Reshaping a nanobody against a DNA-entry nuclease

The surface this nanobody covers on its target, a DNA-entry nuclease from Pseudomonadota, is built from helices and neighboring loops. It includes a helical stretch rich in small residues, a glycine-containing loop and several arginines.

Target sequence: MLSNPAPEPPPVEIEISRSRFPESATHIEEAQQAGKPSVLTIDRANAPANRRAALRGTPTQPGLDRDEYPGAMFNEGGKGASVKAINPSDNRGSGACMSSQCGGLPDGSKVHVKVTD

Starting nanobody: QVQLVESGGGLVQAGDSLRLSCAASGRTFKVIYLGWFRQAPGKERERVASIMADGSKTDYADSVKGRFTISRDNAKRTLYLQMNTLKPEDTAVYYCAAFGEDGSEYWGQGTQVTVSS

Folding the sequences together gives this model.
Amino acid sequence: MLSNPAPEPPPVEIEISRSRFPESATHIEEAQQAGKPSVLTIDRANAPANRRAALRGTPTQPGLDRDEYPGAMFNEGGKGASVKAINPSDNRGSGACMSSQCGGLPDGSKVHVKVTD
Amino acid sequence: QVQLVESGGGLVQAGDSLRLSCAASGRTFKVIYLGWFRQAPGKERERVASIMADGSKTDYADSVKGRFTISRDNAKRTLYLQMNTLKPEDTAVYYCAAFGEDGSEYWGQGTQVTVSS
């Protein structure tokens, strides 16, 4: 892995489709409108700690997943993240979609998360 | 516990075609997205193409749209990348990756593609 001393590159665009992942997309929009950041920093190394901190005090509900925004794979996730119970297939599909779009980017990379469609 | 093995790389001339394969073995569960990534010398790894495991959505980097096609054969547990009209700038190590429901990522060891002018 090589680091560049040049000016910080623009964030990589990450798109989440409203038509494919309606509950996840709605949660992203709600969280961003409530002030959660749309530009995030990849931090896979801290994801388990971020998930624990984000979900502390929010019990599971039968048949639902606790969706996080920002997600645990981002530095801006964790304590204070927006948490919403949503459909498990929607949550897991959108999460894998987002992680695949971040695939190959090193930790520390900036991404811009937006809803499309 | 998923192993991914790429094959089909090699040295070709500009304008040639090449087909990469990625065979999956081991315990396979709840893979949501699959993708091809590449890393050229001195550059960061970038996403080339991705496909949802159910085949419903494909995405391509702008630099390969219209030239590369990702596809999947579920019966053979094999992911493909058809690369047409190859250019010297396509020279890279190509990696297969799988992204699971639980946020897991599985990566192959890579296959070299070298395109000479």
């Amino acid at each position: 892995m090589l680091s560049n001393p040049a000016p910080e590159p623009p964030p990589v665009e990450i798109e989440i489709s409203r038509s494919r992942f309606p509950e996840s997309a709605t949660h992203i929009e709600e969280a961003q409108q409530a002030g959660k950041p749309s530009v995030l920093t990849i931090d896979r190394a801290n994801a388990p700690a971020n998930r624990r901190a984000a979900l502390r005090g929010t019990p599971t509900q039968p048949g639902l997943d606790r969706d996080e925004y920002p997600g645990a794979m981002f530095n801006e996730g964790g304590k204070g993240a927006s948490v919403k119970a949503i459909n498990p297939s929607d949550n897991r599909g959108s999460g894998a979609c987002m992680s695949s779009q971040c695939g190959g980017l090193p930790d520390g990379s900036k991404v811009h998360v937006k809803v499309t469609d | 516990q998923v192993q991914l093995v790429e094959s089909g790389g090699g040295l070709v001339q500009a304008g040639d075609s090449l087909r990469l394969s990625c065979a999956a073995s081991g315990r396979t569960f709840k893979v949501i997205y699959l993708g091809w990534f590449r890393q050229a010398p001195g550059k960061e790894r970038e996403r080339v193409a991705s496909i949802m495991a159910d085949g419903s959505k494909t995405d391509y980097a702008d630099s390969v749209k219209g030239r590369f096609t990702i596809s999947r054969d579920n019966a053979k547990r094999t992911l493909y990348l058809q690369m047409n009209t190859l250019k010297p700038e396509d020279t890279a190590v190509y990696y297969c990756a799988a992204f699971g429901e639980d946020g897991s990522e599985y990566w192959g060891q890579g296959t070299q593609v070298t395109v000479s002018s």

All structures and binding outcomes here are computational estimates, and none has been measured. Residues are numbered sequentially along each chain, without an antibody numbering scheme. Each variant is made from, and compared with, the best design so far, called the reference.

What happens with S56D and K57S in CDR2? Binder Ser56 hydrogen-bonds to target Arg20, which binder Lys57 only grazes.

Prediction: The pair is disfavored by the calculation, and the starting design remains the reference. The variant cannot be placed reliably on the target, so neither its contacts nor the mutation responsible can be identified.

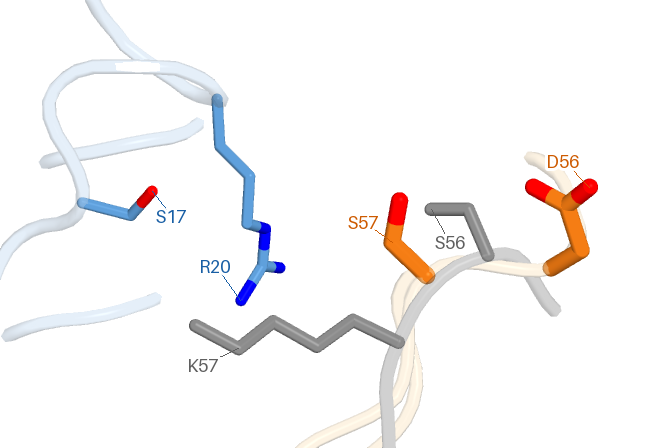
S56D and K57S near target Ser17 and Arg20, with old side chains in gray, new ones in orange and target residues in blue. In every panel, a dashed line is a polar contact in that particular model; the text counts only contacts that most of the models share.

How does Y33I fare in CDR1? Binder Tyr33 rests against target Ala96, Cys97 and Ser100 on a helix.

Prediction: The modelled interaction gets much stronger, and this variant becomes the reference. Ile33 touches the same residues, which suggests that a compact aliphatic side chain fits this patch better than a large phenolic ring.

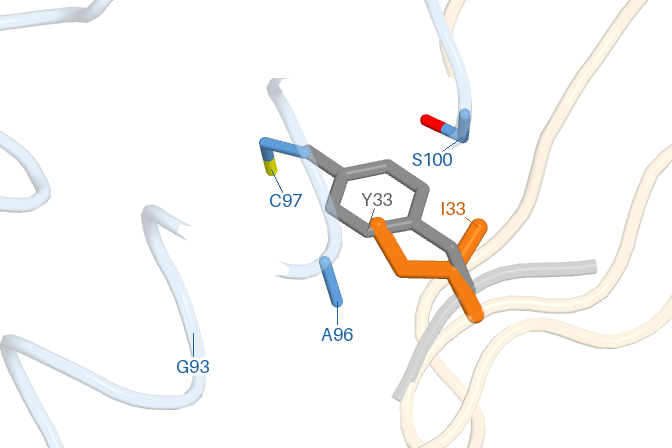
Y33I beside target Gly93, Ala96, Cys97 and Ser100.

What does E105Y do in CDR3? Binder Glu105 forms a salt bridge with target Arg44.

Prediction: It is expected to reduce affinity sharply and is dropped. No dependable binding geometry emerges. Tyrosine lacks the negative charge that complements arginine, and its bulk may add to the cost.

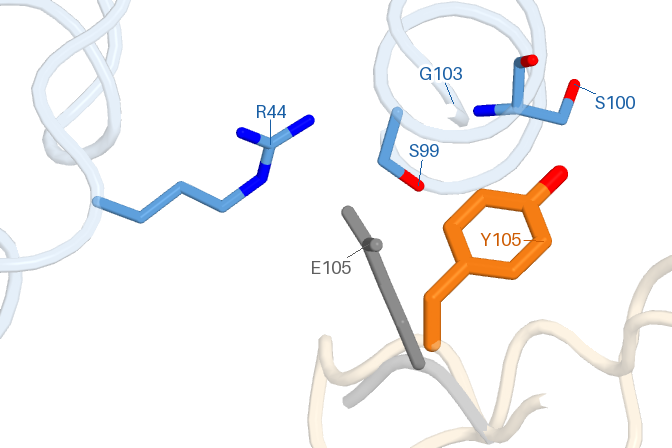
E105Y overlaid on the reference pose, with target Arg44, Ser99, Ser100 and Gly103.

What follows from combining F99V and E101D in CDR3? Binder Phe99 lies against target Ser99, Ser100 and Gly103, while binder Glu101 touches target Arg92 and forms a salt bridge with it.

Prediction: The combination is computed to be highly unfavorable and is discarded. Its placement is uncertain. Both side chains become shorter and may fall short of their partners, but their effects cannot be separated.

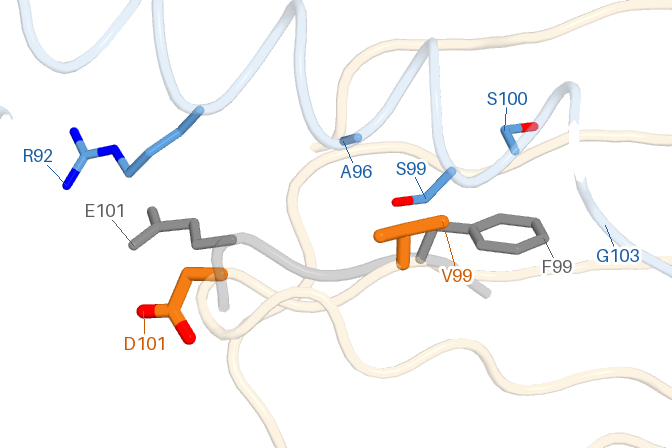
F99V and E101D with target Arg92, Ser99, Ser100 and Gly103.

What if E101D is paired with I32K in CDR1? Binder Ile32 contacts target Ala96 and Arg92, the partner of binder Glu101.

Prediction: This pair is predicted to destabilize the complex greatly, so the reference stands. There is no trustworthy pose to inspect. Lysine could be repelled by target Arg92, although the shortened acid could also be responsible.

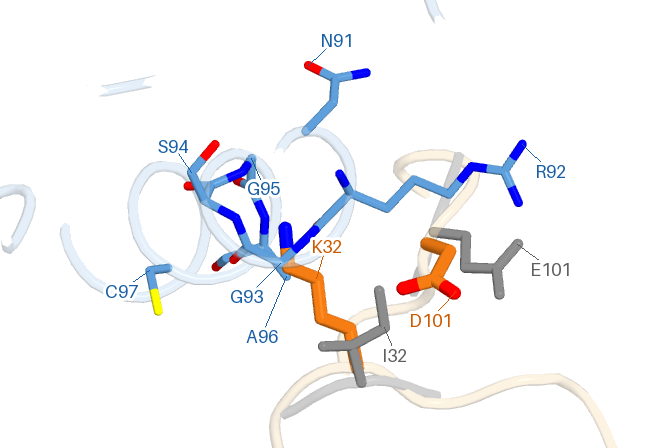
I32K and E101D overlaid on the reference pose, along target Asn91 through Cys97.

How do I32V and I33V fare together? Binder Ile32 meets target Arg92 and Ala96, and binder Ile33 meets target Ala96, Cys97 and Ser100.

Prediction: The modelled interaction is essentially unchanged, and the reference is retained. Val32 touches target Gly93 and Ala96, Val33 keeps target Cys97 and Ser100, and binder Met52 now reaches Cys97. The salt bridges to target Arg92 and Arg44 disappear, a loss that the rearranged packing may offset.

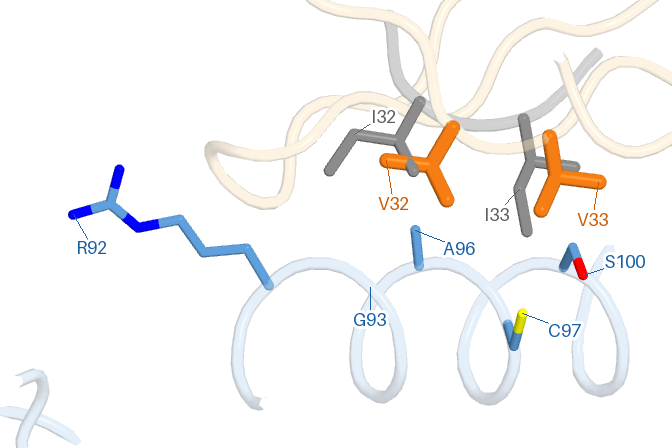
I32V and I33V beside target Arg92, Gly93, Ala96, Cys97 and Ser100.

What is the effect of I32L? The binder's isoleucine sits against target Arg92 and Ala96.

Prediction: The mutation is computed to be about neutral and is not adopted. Leu32 keeps the same neighbors, so the position appears tolerant of different aliphatic shapes.

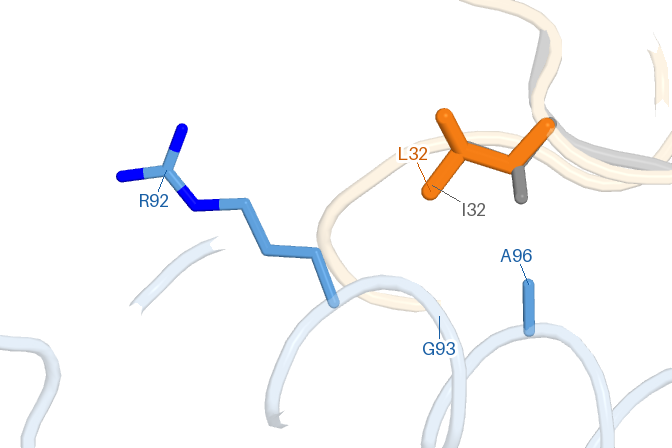
I32L with target Arg92, Gly93 and Ala96.

What happens with E105A, which replaces the binder glutamate paired with target Arg44?

Prediction: The modelled interaction gets weaker, and Glu105 stays. Alanine makes no lasting contact with the target. Because it adds no bulk, the missing salt bridge is the likely cause.

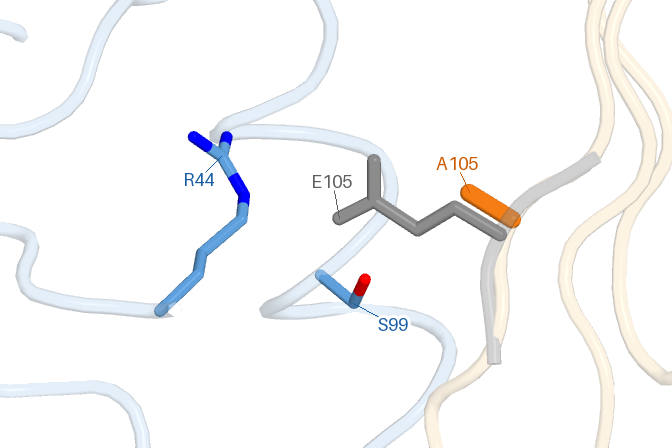
E105A near target Arg44 and Ser99.

What does G103D do in CDR3? The binder's Gly103 has no consistent contact with the target.

Prediction: It is expected to enhance affinity greatly, and the new reference carries Y33I and G103D. Asp103 forms a salt bridge with target Arg51 and leans on target Met73. The gain probably comes from placing an acid within reach of a previously unengaged arginine.

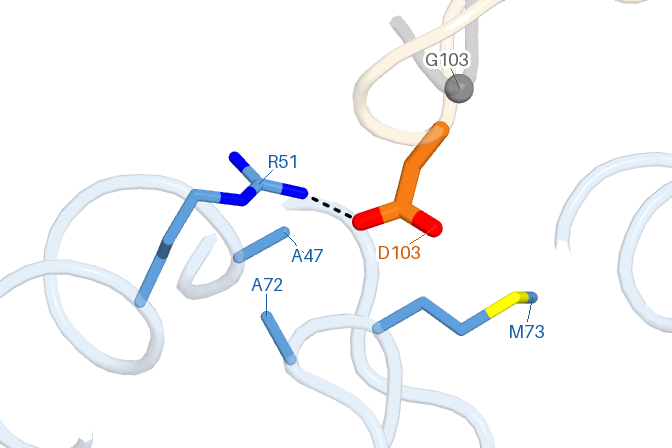
G103D among target Ala47, Arg51, Ala72 and Met73.

How does E105W fare? Binder Glu105 still pairs with target Arg44 in this reference.

Prediction: The calculation strongly disfavors it, and it is set aside. As with tyrosine, no reliable pose is found, consistent with a large neutral ring being a poor substitute for the acid.

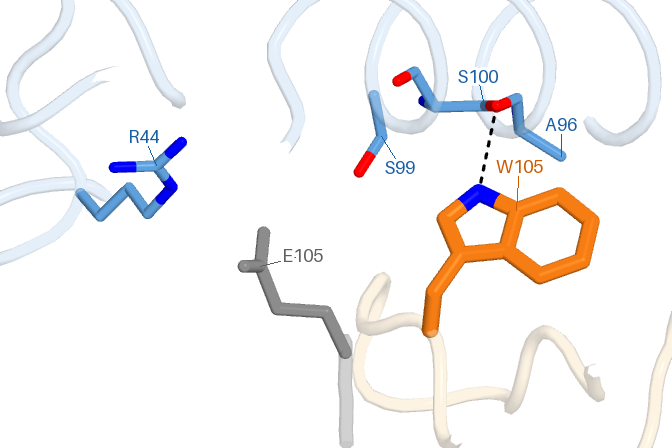
E105W with target Arg44, Ala96, Ser99 and Ser100.

What comes of K57R with E105L? Binder Lys57 now lies against target Arg20, bringing like charges close, and binder Glu105 bridges to target Arg44.

Prediction: The pair is predicted to destabilize the complex and is not kept. Arg57 remains against the like-charged target Arg20, while Leu105 touches target Arg44 without a salt bridge. Binder Phe37 and Glu44 gain contacts with target Gly104 and Pro106, respectively, but binder Asp103 leaves target Met73 and binder Trp107 leaves target Gly104. The lost acid is a plausible cause, given E105A, though it is not isolated here.

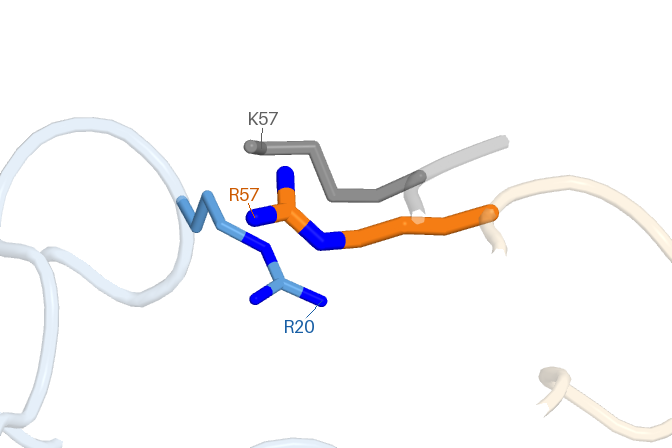
K57R beside target Arg20.

What is the effect of E105D, which keeps the charge but shortens the binder side chain that reaches target Arg44?

Prediction: The modelled interaction gets much weaker, so glutamate is retained. Asp105 finds no steady partner and the nanobody shifts. Binder Phe99, Asp103 and Trp107 lose touch with target Gly103, Met73 and Gly104, respectively. Reach seems to matter as well as charge, and the shift may explain why aspartate costs more than alanine did.

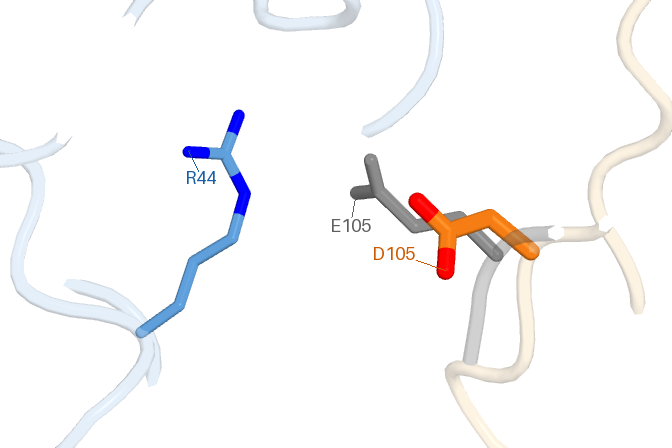
E105D near target Arg44.

What happens with E101Y? Binder Glu101 both rests on target Arg92 and pairs with its charge.

Prediction: The mutation is computed to be unfavorable and is dropped. Tyr101 still lies against the arginine but forms no salt bridge, suggesting that contact alone does not replace the charge pairing.

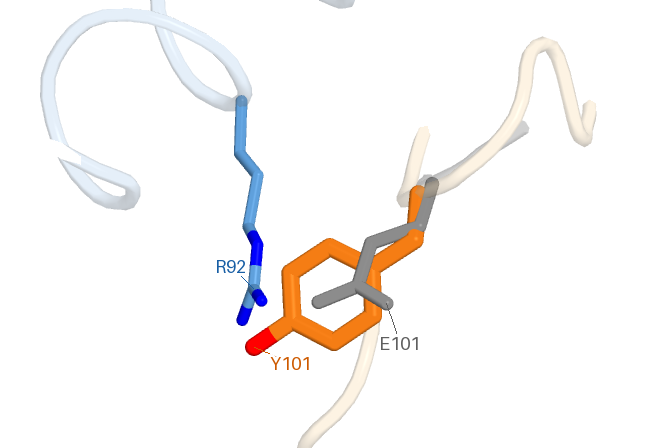
E101Y beside target Arg92.

How does F99N fare? The ring of binder Phe99 covers target Ser99, Ser100 and Gly103, where the helix gives way to a loop.

Prediction: A large reduction in affinity is expected, and the reference holds. The model settles on no convincing pose. A small polar amide probably cannot replace the ring's broad packing surface.

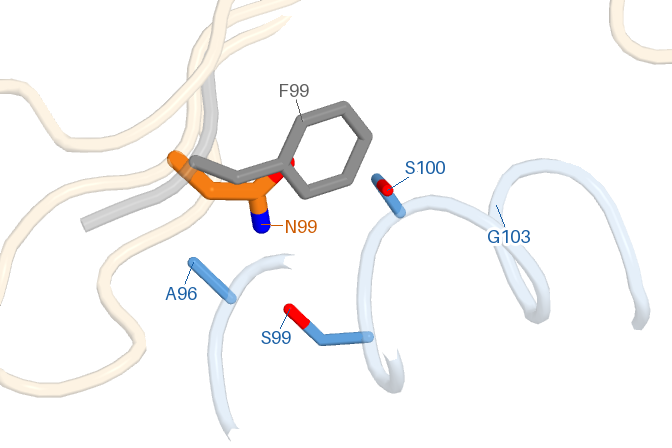
F99N overlaid on the reference pose, with target Ala96, Ser99, Ser100 and Gly103.

What follows from K57D with G100S? Binder Lys57 sits against the like-charged target Arg20, and binder Gly100 in CDR3 just brushes target Ala96.

Prediction: The pair is heavily disfavored by the calculation and is discarded. Asp57 does gain a salt bridge to target Arg20, but binder Ser100 has no stable contact, binder Ile32 loses target Arg92, and binder Asp103 loses target Arg51 and Met73. Replacing the glycine may distort CDR3 enough to outweigh the new bridge, although neither mutation is tested alone.

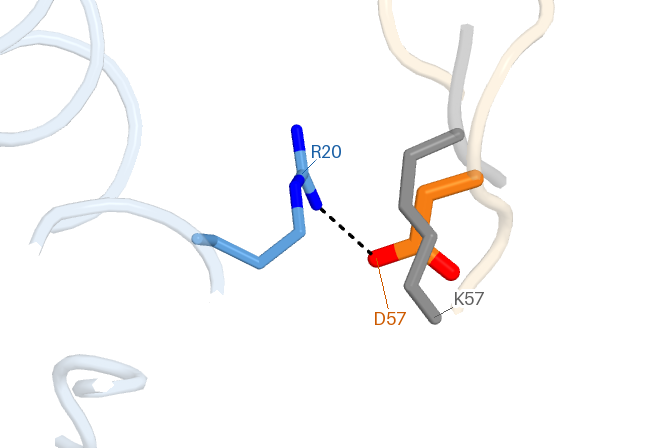
K57D beside target Arg20.

What does F99T do? It replaces the binder ring that lies across target Ser99, Ser100 and Gly103.

Prediction: It is predicted to destabilize the complex severely, and Phe99 stays. The binding geometry is again unresolved. Like valine and asparagine, threonine may be too small to cover this patch.

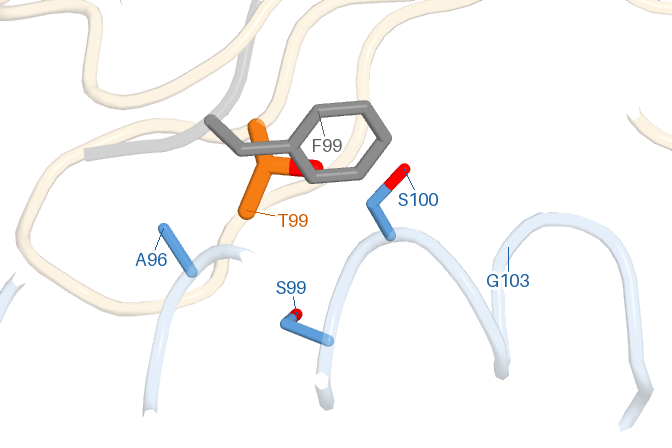
F99T with target Ala96, Ser99, Ser100 and Gly103.

What about I32F together with F99M? Binder Ile32 contacts target Arg92 and Ala96, and binder Phe99 contacts target Ser99, Ser100 and Gly103.

Prediction: The variant is computed to be very unfavorable and is not carried forward. It cannot be positioned with confidence. A ring at 32 might crowd the helix, or flexible methionine might fail to mimic the flat ring at 99.

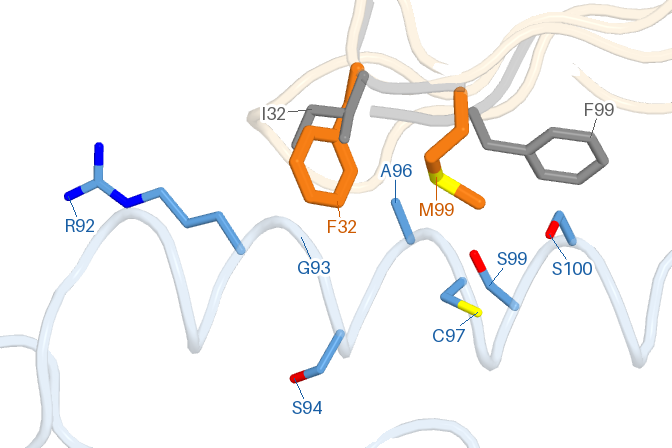
I32F and F99M overlaid on the reference pose, with target Arg92, Ala96, Ser99 and Ser100.

What is the effect of G100I? Binder Gly100 makes only glancing contact with target Ala96.

Prediction: The modelled interaction gets far weaker, so glycine remains. Ile100 makes no persistent target contact, and binder Asp103 loses its contact with target Met73. These changes explain little of so large an effect, but CDR3 may need glycine's small size or backbone freedom.

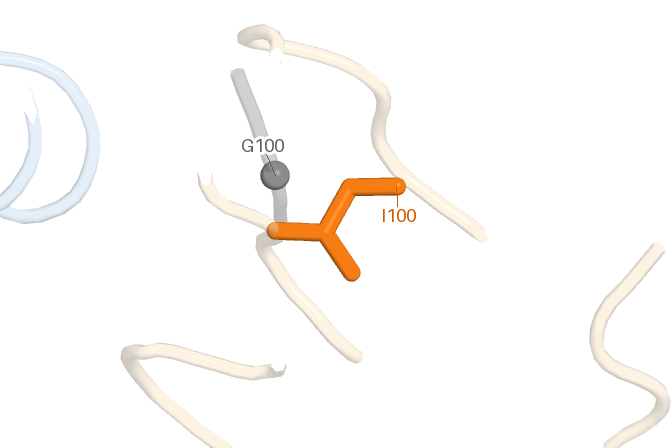
G100I, with no target residue near enough to be drawn.

How do I33V and K57A fare together? Binder Ile33 rests on target Ala96, Cys97 and Ser100, and binder Lys57 lies against the like-charged target Arg20.

Prediction: The pair is favored by the calculation and becomes the reference. Val33 keeps the same helix contacts, Ala57 hardly reaches target Arg20, and binder Met52 gains contact with target Cys97. Relief of charge repulsion and closer packing are both plausible, and neither mutation can be credited alone.

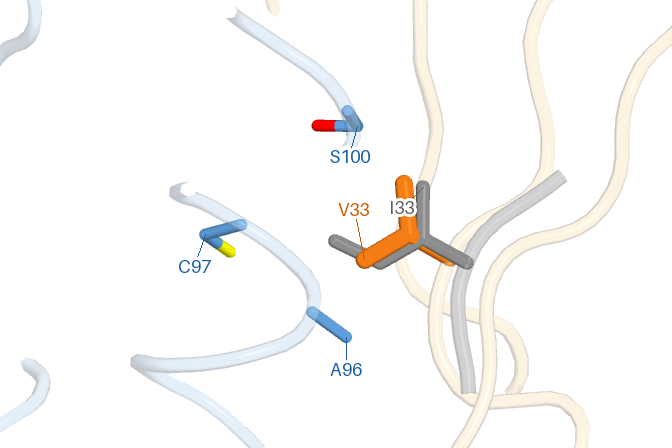
I33V beside target Ala96, Cys97 and Ser100.

This last variant is the best overall, carrying Y33V, K57A and G103D relative to the start. Its interface is modelled with confidence, and its predicted interaction is much stronger than the starting design's.

Final nanobody: QVQLVESGGGLVQAGDSLRLSCAASGRTFKVIVLGWFRQAPGKERERVASIMADGSATDYADSVKGRFTISRDNAKRTLYLQMNTLKPEDTAVYYCAAFGEDDSEYWGQGTQVTVSS

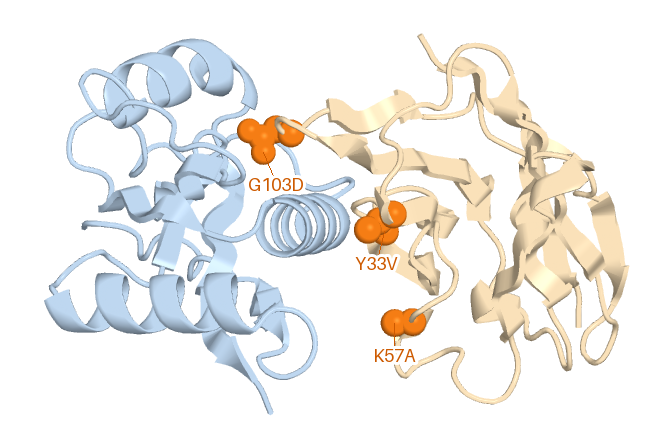
The whole final complex, with the target in pale blue, the binder in pale orange and the side chains that differ from the start as orange spheres.

For this target, the predictions favor a nonpolar center flanked by acids. Against the helix, they prefer aliphatic side chains in CDR1: isoleucine or leucine at binder position 32, and valine or isoleucine at 33. They also favor keeping binder Phe99, with Gly100 beside it, while framework Phe37, Arg45 and Trp107 cover the target loop at Gly103 and Gly104. Around this center, binder Glu101, Asp103 and Glu105 pair with target Arg92, Arg51 and Arg44, respectively.

The calculations argue against tyrosine at binder position 33, small side chains at 99, bulk at 100, swapping the acid at 101 for tyrosine, and shortening or neutralizing the acid at 105. Avoiding positive charge at binder positions 32 and 57, which face target arginines, may also help, though that evidence comes only from paired mutations.